The target is an HPt domain-containing protein from bacteria, possibly one domain of a longer chain: MATEPSLVLEELLSRIGGDREFAVELLNEFVDSLTREIAALHLSLEKKDAEGIRYRAHSLKGSALNLAAREFARLASLCENAARNGQFEEIETTLPLLSYEAETLQSIVLSLG
The binder is a minibinder of 69 residues, and this is the design we start from: SEEERRELERRLRRYQRGARAHIERMERAVERARDVDDDELEDLLFALPGFQRIARRLFGRMRREIEAA

Computed backbone of the complex, before any changes:
Amino acid sequence: MATEPSLVLEELLSRIGGDREFAVELLNEFVDSLTREIAALHLSLEKKDAEGIRYRAHSLKGSALNLAAREFARLASLCENAARNGQFEEIETTLPLLSYEAETLQSIVLSLG
Amino acid sequence: SEEERRELERRLRRYQRGARAHIERMERAVERARDVDDDELEDLLFALPGFQRIARRLFGRMRREIEAA
Repeated sequence: MATEPSLVLEELLSRIGGDREFAVELLNEFVDSLTREIAALHLSLEKKDAEGIRYRAHSLKGSALNLAAREFARLASLCENAARNGQFEEIETTLPLLSYEAETLQSIVLSLG
Repeated sequence: SEEERRELERRLRRYQRGARAHIERMERAVERARDVDDDELEDLLFALPGFQRIARRLFGRMRREIEAA
């Protein structure tokens, strides 16, 4: 499966005017939320709440794209599309990948700070 | 301390300027896309609230730190 880079810091920097400190603070806010957000996705999957999954995955995709967290955004997009189509087996496959990528991002952002 | 508070205030204003610039760029992208592709337009419109939510959370925390300093 093709992947994206976990973070393209230069892309984020260019979007916010080159302020590295600001970029790191934004990334920390995003990363600090991911455990709760992914747990909420798992709960919605247990309830077979496709619209709840779609909504949250869509929101996470938007946040990740803005911060140039491209691989997380790709996985969130897969989750959103699976939810839109009611493909719960695909969601079950995708959520562990999101969790793994969240851990990767956490490590990367820690190394920046 | 008063020096710490002023430094945090300057930092918050700097971050707000960066956020405003990014939001303005996104809004211009939305305007360019709105007559071309409904799916692309929707994706762009959704991306903007995602950034705003993160930025609001960060700025709220910074304001609380400023008040405590």

HPt domains are small helical proteins that relay phosphoryl groups in bacterial signaling. The site we are aiming at lies mostly on the target's helices, with a short loop at one edge. Greasy side chains run through it: the target's Phe22, Leu26, Phe30 and Leu67. Acids flank them, Asp19, Glu21, Glu25 and Glu29, while His58, Ser59, Lys61, Gly62 and Asn66 form a more polar region.

Two binder helices cover this surface. In helix 1, Arg11 and Arg14 pair with target acids, and Tyr15, Ala19 and His22 lie close to the target. In helix 2, Phe46, Phe51, Ile54, Leu58 and Phe59 supply most of the greasy contact, and Asp43 and Arg61 add charge pairs.

Nobody has measured binding here: the structures and the effects of every replacement alike come out of a prediction model. We call the best design so far the template, and each trial is compared with it.

Q: Trial 1. What change in predicted affinity results from Ile54Val, in the middle of helix 2?

A: Predicted affinity holds steady, so the template stays as it is. Ile54 sits against the target's Leu26, Phe30, Ser63 and Leu67. Val54 keeps Leu26, Phe30 and Leu67, gives up Ser63 and meets Glu29 instead. The binder's Phe51 also reaches the target's Ile16. Valine is slightly smaller but just as greasy, which probably explains why so little changes.

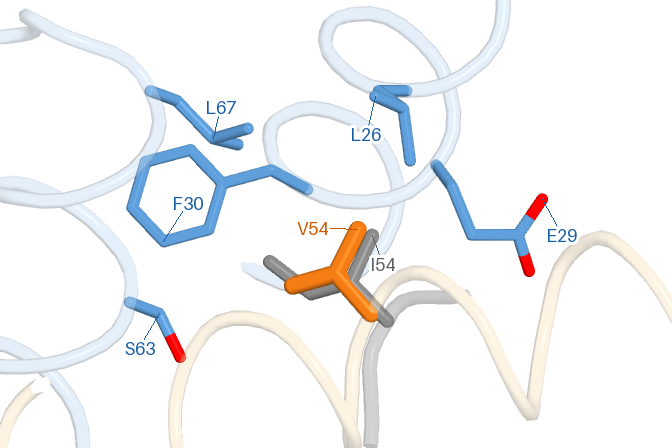
Ile54Val in close-up, with the old side chain gray, the new one orange, and the target's Leu26, Glu29, Phe30, Ser63 and Leu67 in blue. The close-ups each come from a single predicted structure, whose polar contacts are dashed; a bond that most other predictions lack is treated as absent in the text.

Q: Trial 2. Do Gly18Ser, Phe46Trp and Leu58Asn together give the target a stronger partner than the template?

A: No, a far weaker one by prediction, and the template is kept. In the template, Gly18 only grazes the target's Ile16 and Phe22, Phe46 rests on His58, and Leu58 covers Phe22, Glu25, Leu26 and Glu29. With all three replacements in place, the model no longer settles on a reliable placement. Putting polar asparagine where leucine met a greasy patch is a likely part of the problem, but the trial cannot divide the blame.

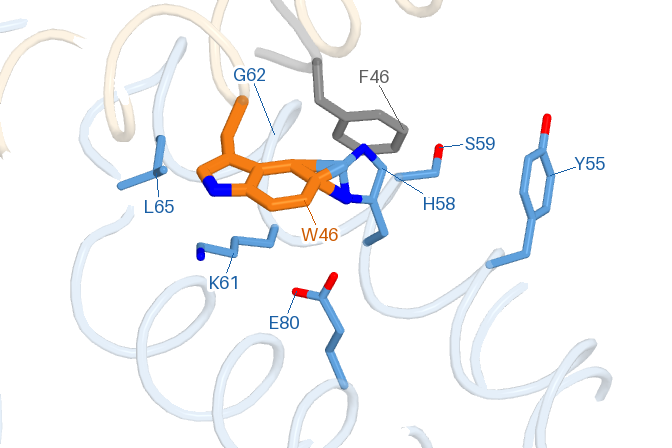
Phe46Trp in close-up, near the target's Tyr55, His58, Ser59, Lys61, Gly62, Leu65 and Glu80.

Q: Trial 3. Does Arg57Lys, on helix 2, compromise binding?

A: No, predicted binding is intact, though no better, and the template does not change. Arg57 has only slight contact with the target's Glu29 and Ser33. Lys57 ends up near the target's Arg36, a neighbor of the same charge. The positive charge is kept and little contact was at stake, which may be why the swap is neutral.

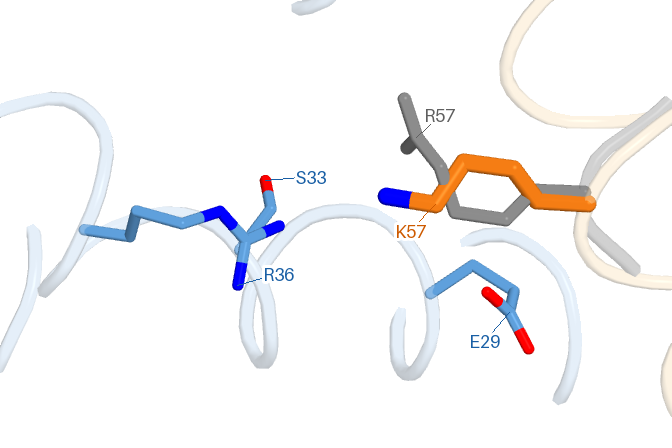
Arg57Lys in close-up, with the target's Glu29, Ser33 and Arg36.

Q: Trial 4. What happens to predicted affinity when Arg11Met on helix 1 is combined with Ala55Asn on helix 2?

A: Predicted affinity falls steeply, and the template stands. Arg11 forms a salt bridge with the target's Glu21, while Ala55 just touches Leu26. The altered binder has no dependable predicted position, so there are no new contacts to read. Methionine has no charge to offer Glu21, a plausible source of harm, yet asparagine beside Leu26 could matter too.

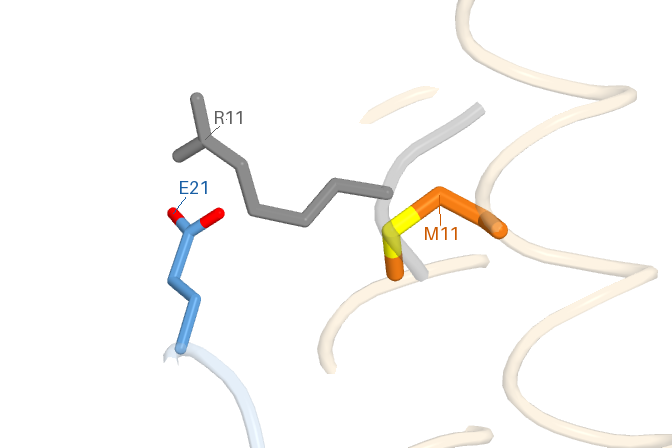
Arg11Met in close-up, facing the target's Glu21.

Q: Trial 5. We return to position 54. Is the binder with Ile54Phe a stronger partner than the template?

A: No, a weaker one by prediction, so isoleucine remains. Phe54 still meets the target's Phe30, Ser63 and Leu67 and gains Glu29, but it loses Leu26. The surroundings shift as well. Binder residues Arg25 and Arg53 lose their hydrogen bonds to Arg15's backbone and to Ser59, and Ala47's backbone gives up its bond to Asn66. His22 gains a backbone-to-backbone bond with Arg15, and Ala47 now rests against Asn66. Phenylalanine is greasy too, so its extra bulk is the likelier trouble.

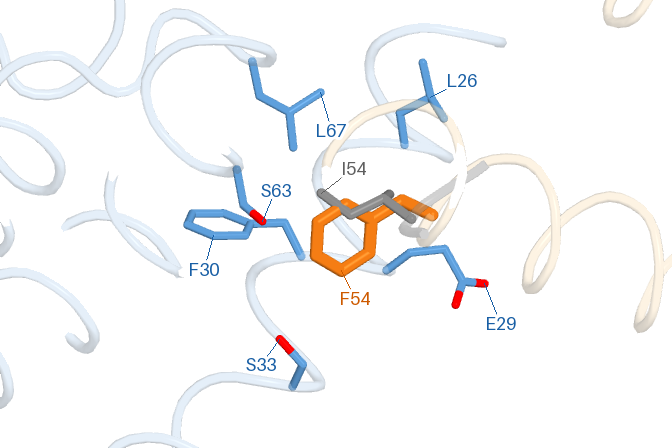
Ile54Phe in close-up, with the target's Leu26, Glu29, Phe30, Ser33, Ser63 and Leu67.

Q: Trial 6. Do Tyr15Trp, Phe51Ser and Ile54Val, made together, compromise binding?

A: Yes, predicted binding is badly compromised, and none of the three is carried forward. Tyr15 lies against the target's Asp19, Glu21, Phe22 and Glu25 and hydrogen-bonds to Glu21. Phe51 covers Leu26 and Asn66. The combined variant gives no trustworthy arrangement at the site. Ile54Val was neutral alone, which turns suspicion toward the other two. Small, polar serine cannot replace phenylalanine's greasy surface, but Tyr15Trp may share the fault.

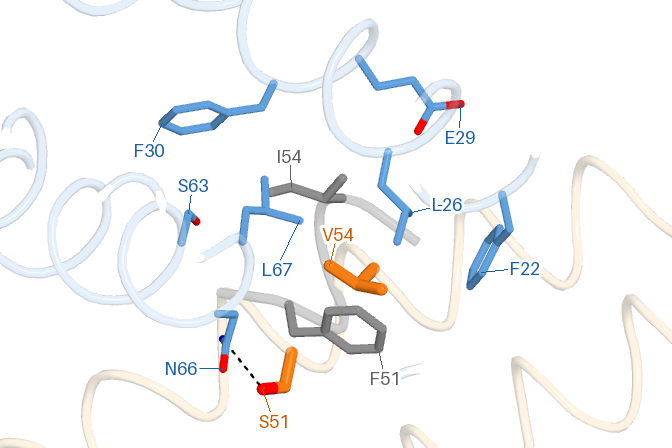
Ile54Val and Phe51Ser in close-up, with the target's Phe22, Leu26, Glu29, Phe30, Ser63, Asn66 and Leu67.

Q: Trial 7. What change in predicted affinity results from Arg14His, on helix 1?

A: Predicted affinity falls, plainly but not drastically, and Arg14 stays in the template. Arg14 makes salt bridges with the target's Asp19 and Glu21 and also lies against Asp19. His14 keeps only a hydrogen bond to Asp19. Elsewhere, His22 gains a hydrogen bond to the backbone of Arg15, which evidently does not make up the difference. Histidine is shorter and usually carries less positive charge, so it probably answers two acids less well.

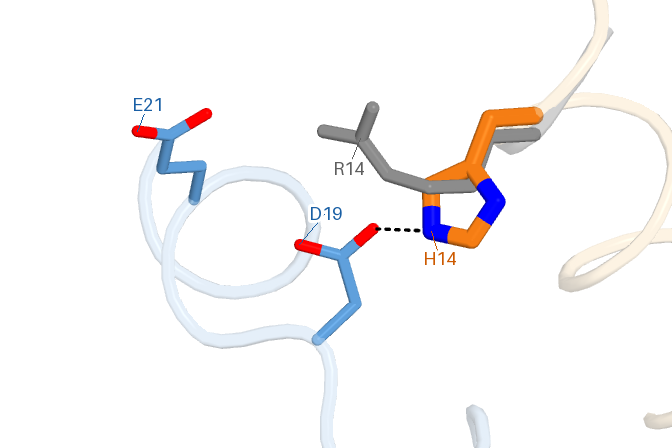
Arg14His in close-up, with the target's Asp19 and Glu21.

Q: Trial 8. Do Phe46Leu and Leu48Gln make the binder a stronger partner than the template?

A: No, a far weaker one by prediction, and both positions keep their old residues. Phe46 rests on the target's His58, and Leu48 makes only slight contact with Asn66. After the change, the predicted placement is too uncertain to interpret. Leucine is greasy but lacks an aromatic ring, which may be part of what is missed at 46. Since glutamine arrived at the same time, that remains a guess.

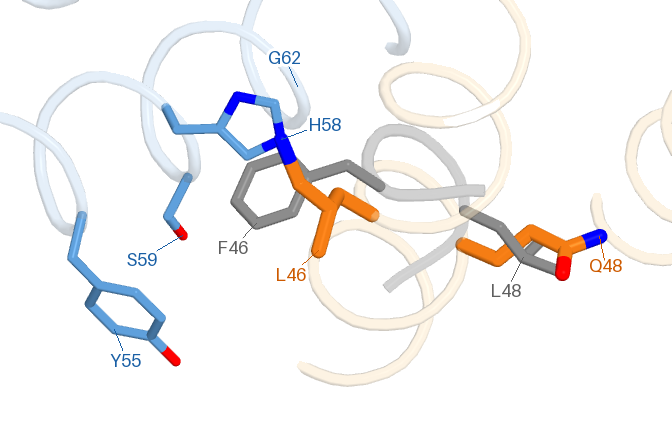
Phe46Leu and Leu48Gln in close-up, near the target's Tyr55, His58, Ser59 and Gly62.

Q: Trial 9. Does pairing Leu48His with Phe51Arg compromise binding?

A: Yes, severely, according to the prediction, and the template is untouched. Leu48 has its faint contact with the target's Asn66, and Phe51 covers Leu26 and Asn66. The new pair leaves the binder without a credible docked position. A charged arginine is a poor match for greasy Leu26, so Phe51Arg is a reasonable suspect, though Leu48His is not cleared.

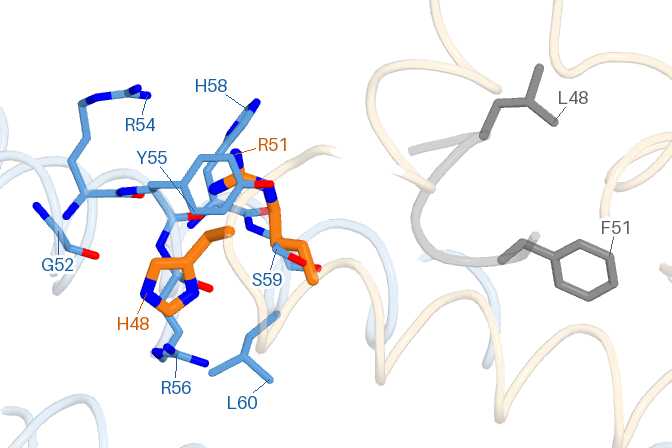
Phe51Arg and Leu48His laid onto the earlier design's pose, near the target's Gly52, Arg54, Tyr55, Arg56, His58, Ser59 and Leu60.

Q: Trial 10. What change in predicted affinity follows from Glu42Asp and Ala47Ser, both in helix 2?

A: Predicted affinity rises, and the template now carries Asp42 and Ser47. Residue 42 has no steady contact with the target before or after. At 47, the backbone hydrogen bond to the target's Asn66 is kept, the serine side chain adds another to Asn66, and Ser47 also rests against Gly62. A small polar side chain seems to suit this polar spot. The contacts point to Ala47Ser, but the two replacements were never separated.

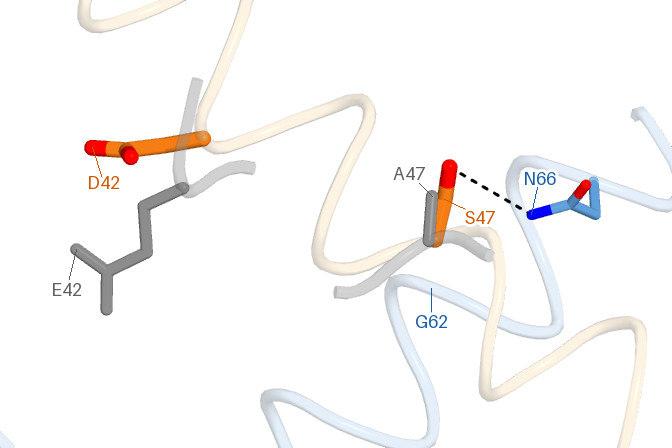
Ala47Ser and Glu42Asp in close-up, with the target's Gly62 and Asn66.

Q: Trial 11. Is the updated template improved as a partner by Ala19Glu, Leu58Tyr and Phe59Ile together?

A: No, the result is a far weaker partner by prediction, and all three are dropped. Ala19 and Phe59 both lie against the target's Phe22, while Leu58 spans Phe22, Glu25, Leu26 and Glu29. The model cannot place the new version with any assurance. Ala19Glu sets a negative charge beside a greasy ring in a region already rich in target acids, a likely handicap. How much the other two contribute is unknown.

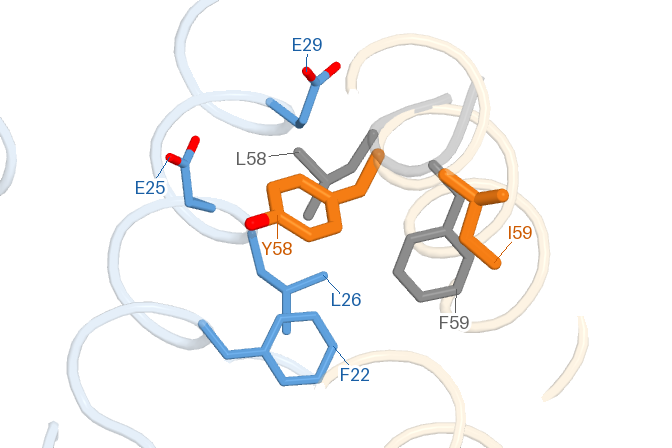
Leu58Tyr and Phe59Ile laid onto the earlier design's pose, near the target's Phe22, Glu25, Leu26 and Glu29.

Q: Trial 12. Does Pro49Leu, on helix 2, compromise binding?

A: It doesn't; it strengthens predicted binding by a large margin, and Leu49 joins the template. Yet residue 49 has no steady contact with the target in either form. The changes appear around it: Asp42 hydrogen-bonds to the target's His58, Phe46 reaches Tyr55, and Arg57 forms a salt bridge with Glu29, while Leu58 loses Leu26. Proline fits poorly within helices, so a better-formed helix 2 is one possible reason. The contacts alone do not prove it.

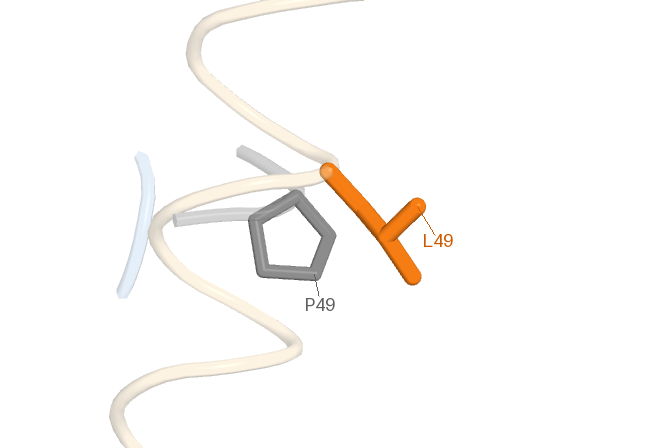
Pro49Leu in close-up, with no target residue close enough to be drawn.

Q: Trial 13. What do Phe51Tyr, Ile54Ala and Phe59Gln do together to predicted affinity?

A: Predicted affinity falls steeply, and the template keeps its greasy trio. Phe51 covers the target's Leu26 and Asn66, Ile54 sits on Leu26, Phe30 and Leu67, and Phe59 lies against Phe22. The replacements leave no pose worth trusting. Together they strip away greasy surface, through a much smaller side chain at 54 and a polar one at 59, which probably hurts. No single one can be held responsible.

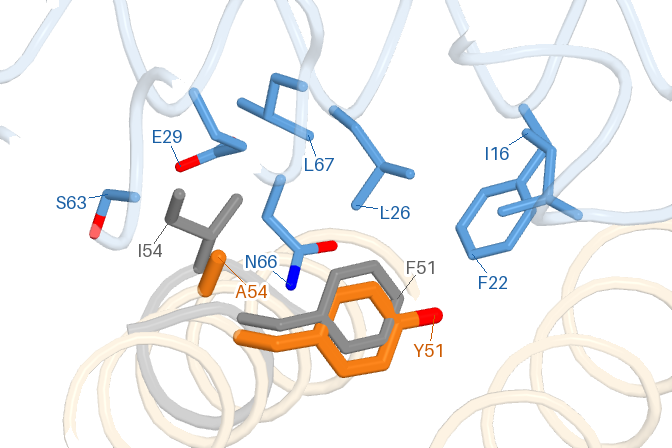
Phe51Tyr and Ile54Ala laid onto the earlier design's pose, near the target's Ile16, Phe22, Leu26, Glu29, Ser63, Asn66 and Leu67.

Q: Trial 14. Near the end of helix 2, does Glu67Ala produce a stronger partner than the template?

A: No, an equivalent one by prediction, so Glu67 stays. Neither glutamate nor alanine has a steady contact with the target. The one recorded difference is at Ser47, which no longer rests against the target's Gly62. With no direct contact at stake, a neutral result is unsurprising.

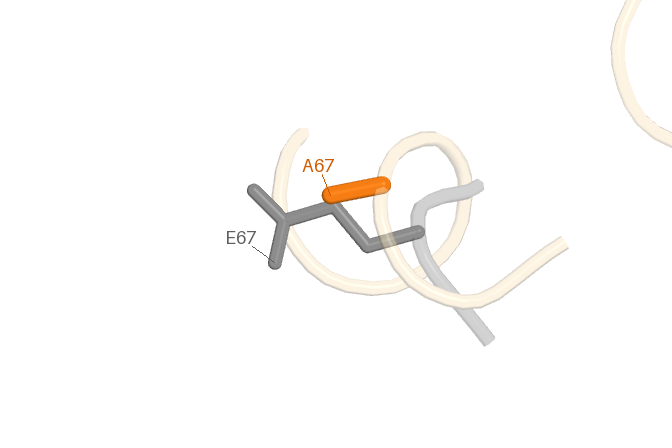
Glu67Ala in close-up, with no target residue close enough to be drawn.

Q: Trial 15. Do Glu7Ala, Gly18Leu and Leu41Tyr compromise binding when made together?

A: They don't; they strengthen predicted binding, and the template takes on Ala7, Leu18 and Tyr41. Positions 7 and 41 have no steady target contact before or after. Gly18 only brushes Ile16 and Phe22, whereas Leu18 settles against the target's Asp19 and Phe22. Tyr15 loses its contact with Asp19. Added greasy surface beside Phe22 is a sensible explanation, but the other two replacements could also contribute.

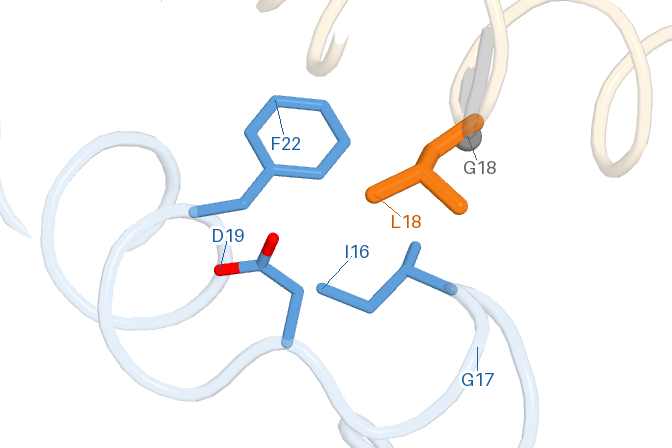
Gly18Leu in close-up, with the target's Ile16, Gly17, Asp19 and Phe22.

Q: Trial 16. What change in predicted affinity results from Asp43Leu, on helix 2?

A: Predicted affinity holds steady, and Asp43 remains in the template. Asp43 makes a salt bridge with the target's Lys61. Leu43 gives that up and lies against Lys61 and Leu65 instead, while the Ser47 side chain loses its hydrogen bond to Asn66. Greasy contact may roughly offset the lost charge pair.

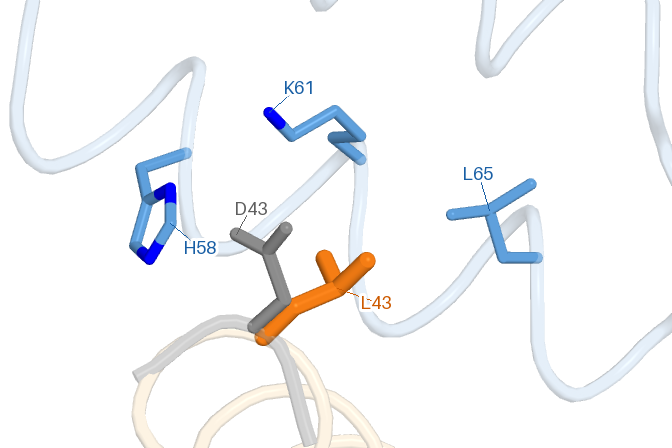
Asp43Leu in close-up, with the target's His58, Lys61 and Leu65.

The best design overall is therefore the template as Trial 15 leaves it, predicted to bind far better than the starting design. It carries Glu7Ala, Gly18Leu, Leu41Tyr, Glu42Asp, Ala47Ser and Pro49Leu: SEEERRALERRLRRYQRLARAHIERMERAVERARDVDDDEYDDLLFSLLGFQRIARRLFGRMRREIEAA

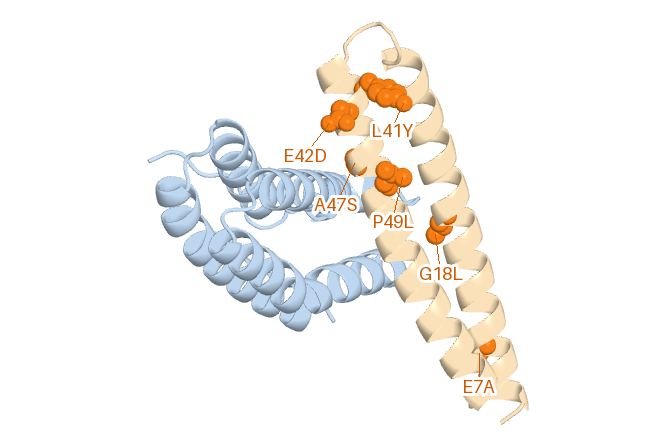
The whole final complex, with the target pale blue, the binder pale orange, and the side chains that differ from the start shown as orange spheres.

So what does this target want from a binder? The predictions favor a greasy stripe along helix 2, facing the target's Phe22, Leu26, Phe30 and Leu67. Position 54 wants a medium-sized greasy side chain: isoleucine and valine rank alike, while phenylalanine is worse. Phe51, Leu58 and Phe59 are best kept, since every set of replacements that touched them did far worse, though always in company. The same caution applies to Phe46, near His58, where neither tryptophan nor leucine appeared in a successful combination.

On helix 1, the predictions favor positive charge facing Asp19 and Glu21. Arg14 has the clearest support, because histidine alone weakened the design; the case for Arg11 is less certain. Leucine at 18, beside Phe22, belongs to an improved set, whereas serine there belonged to a failed one. Serine at 47 looks well suited to Asn66 and Gly62, again with the credit shared.

Some positions are forgiving. Lysine at 57 was neutral in the starting design, before Arg57 gained its salt bridge with Glu29, so it might cost more now. Position 43 accepts either a charge pair or greasy contact, and Glu67 can become alanine. Position 49 teaches a different lesson: a residue that never steadily touches the target can still matter greatly, and here leucine is strongly favored over proline.

What should be avoided? The predictions warn against excess bulk at 54 and a weakened positive charge at 14. They also advise against polar or charged side chains in the greasy stripe, with the reminder that those were tested only in combination.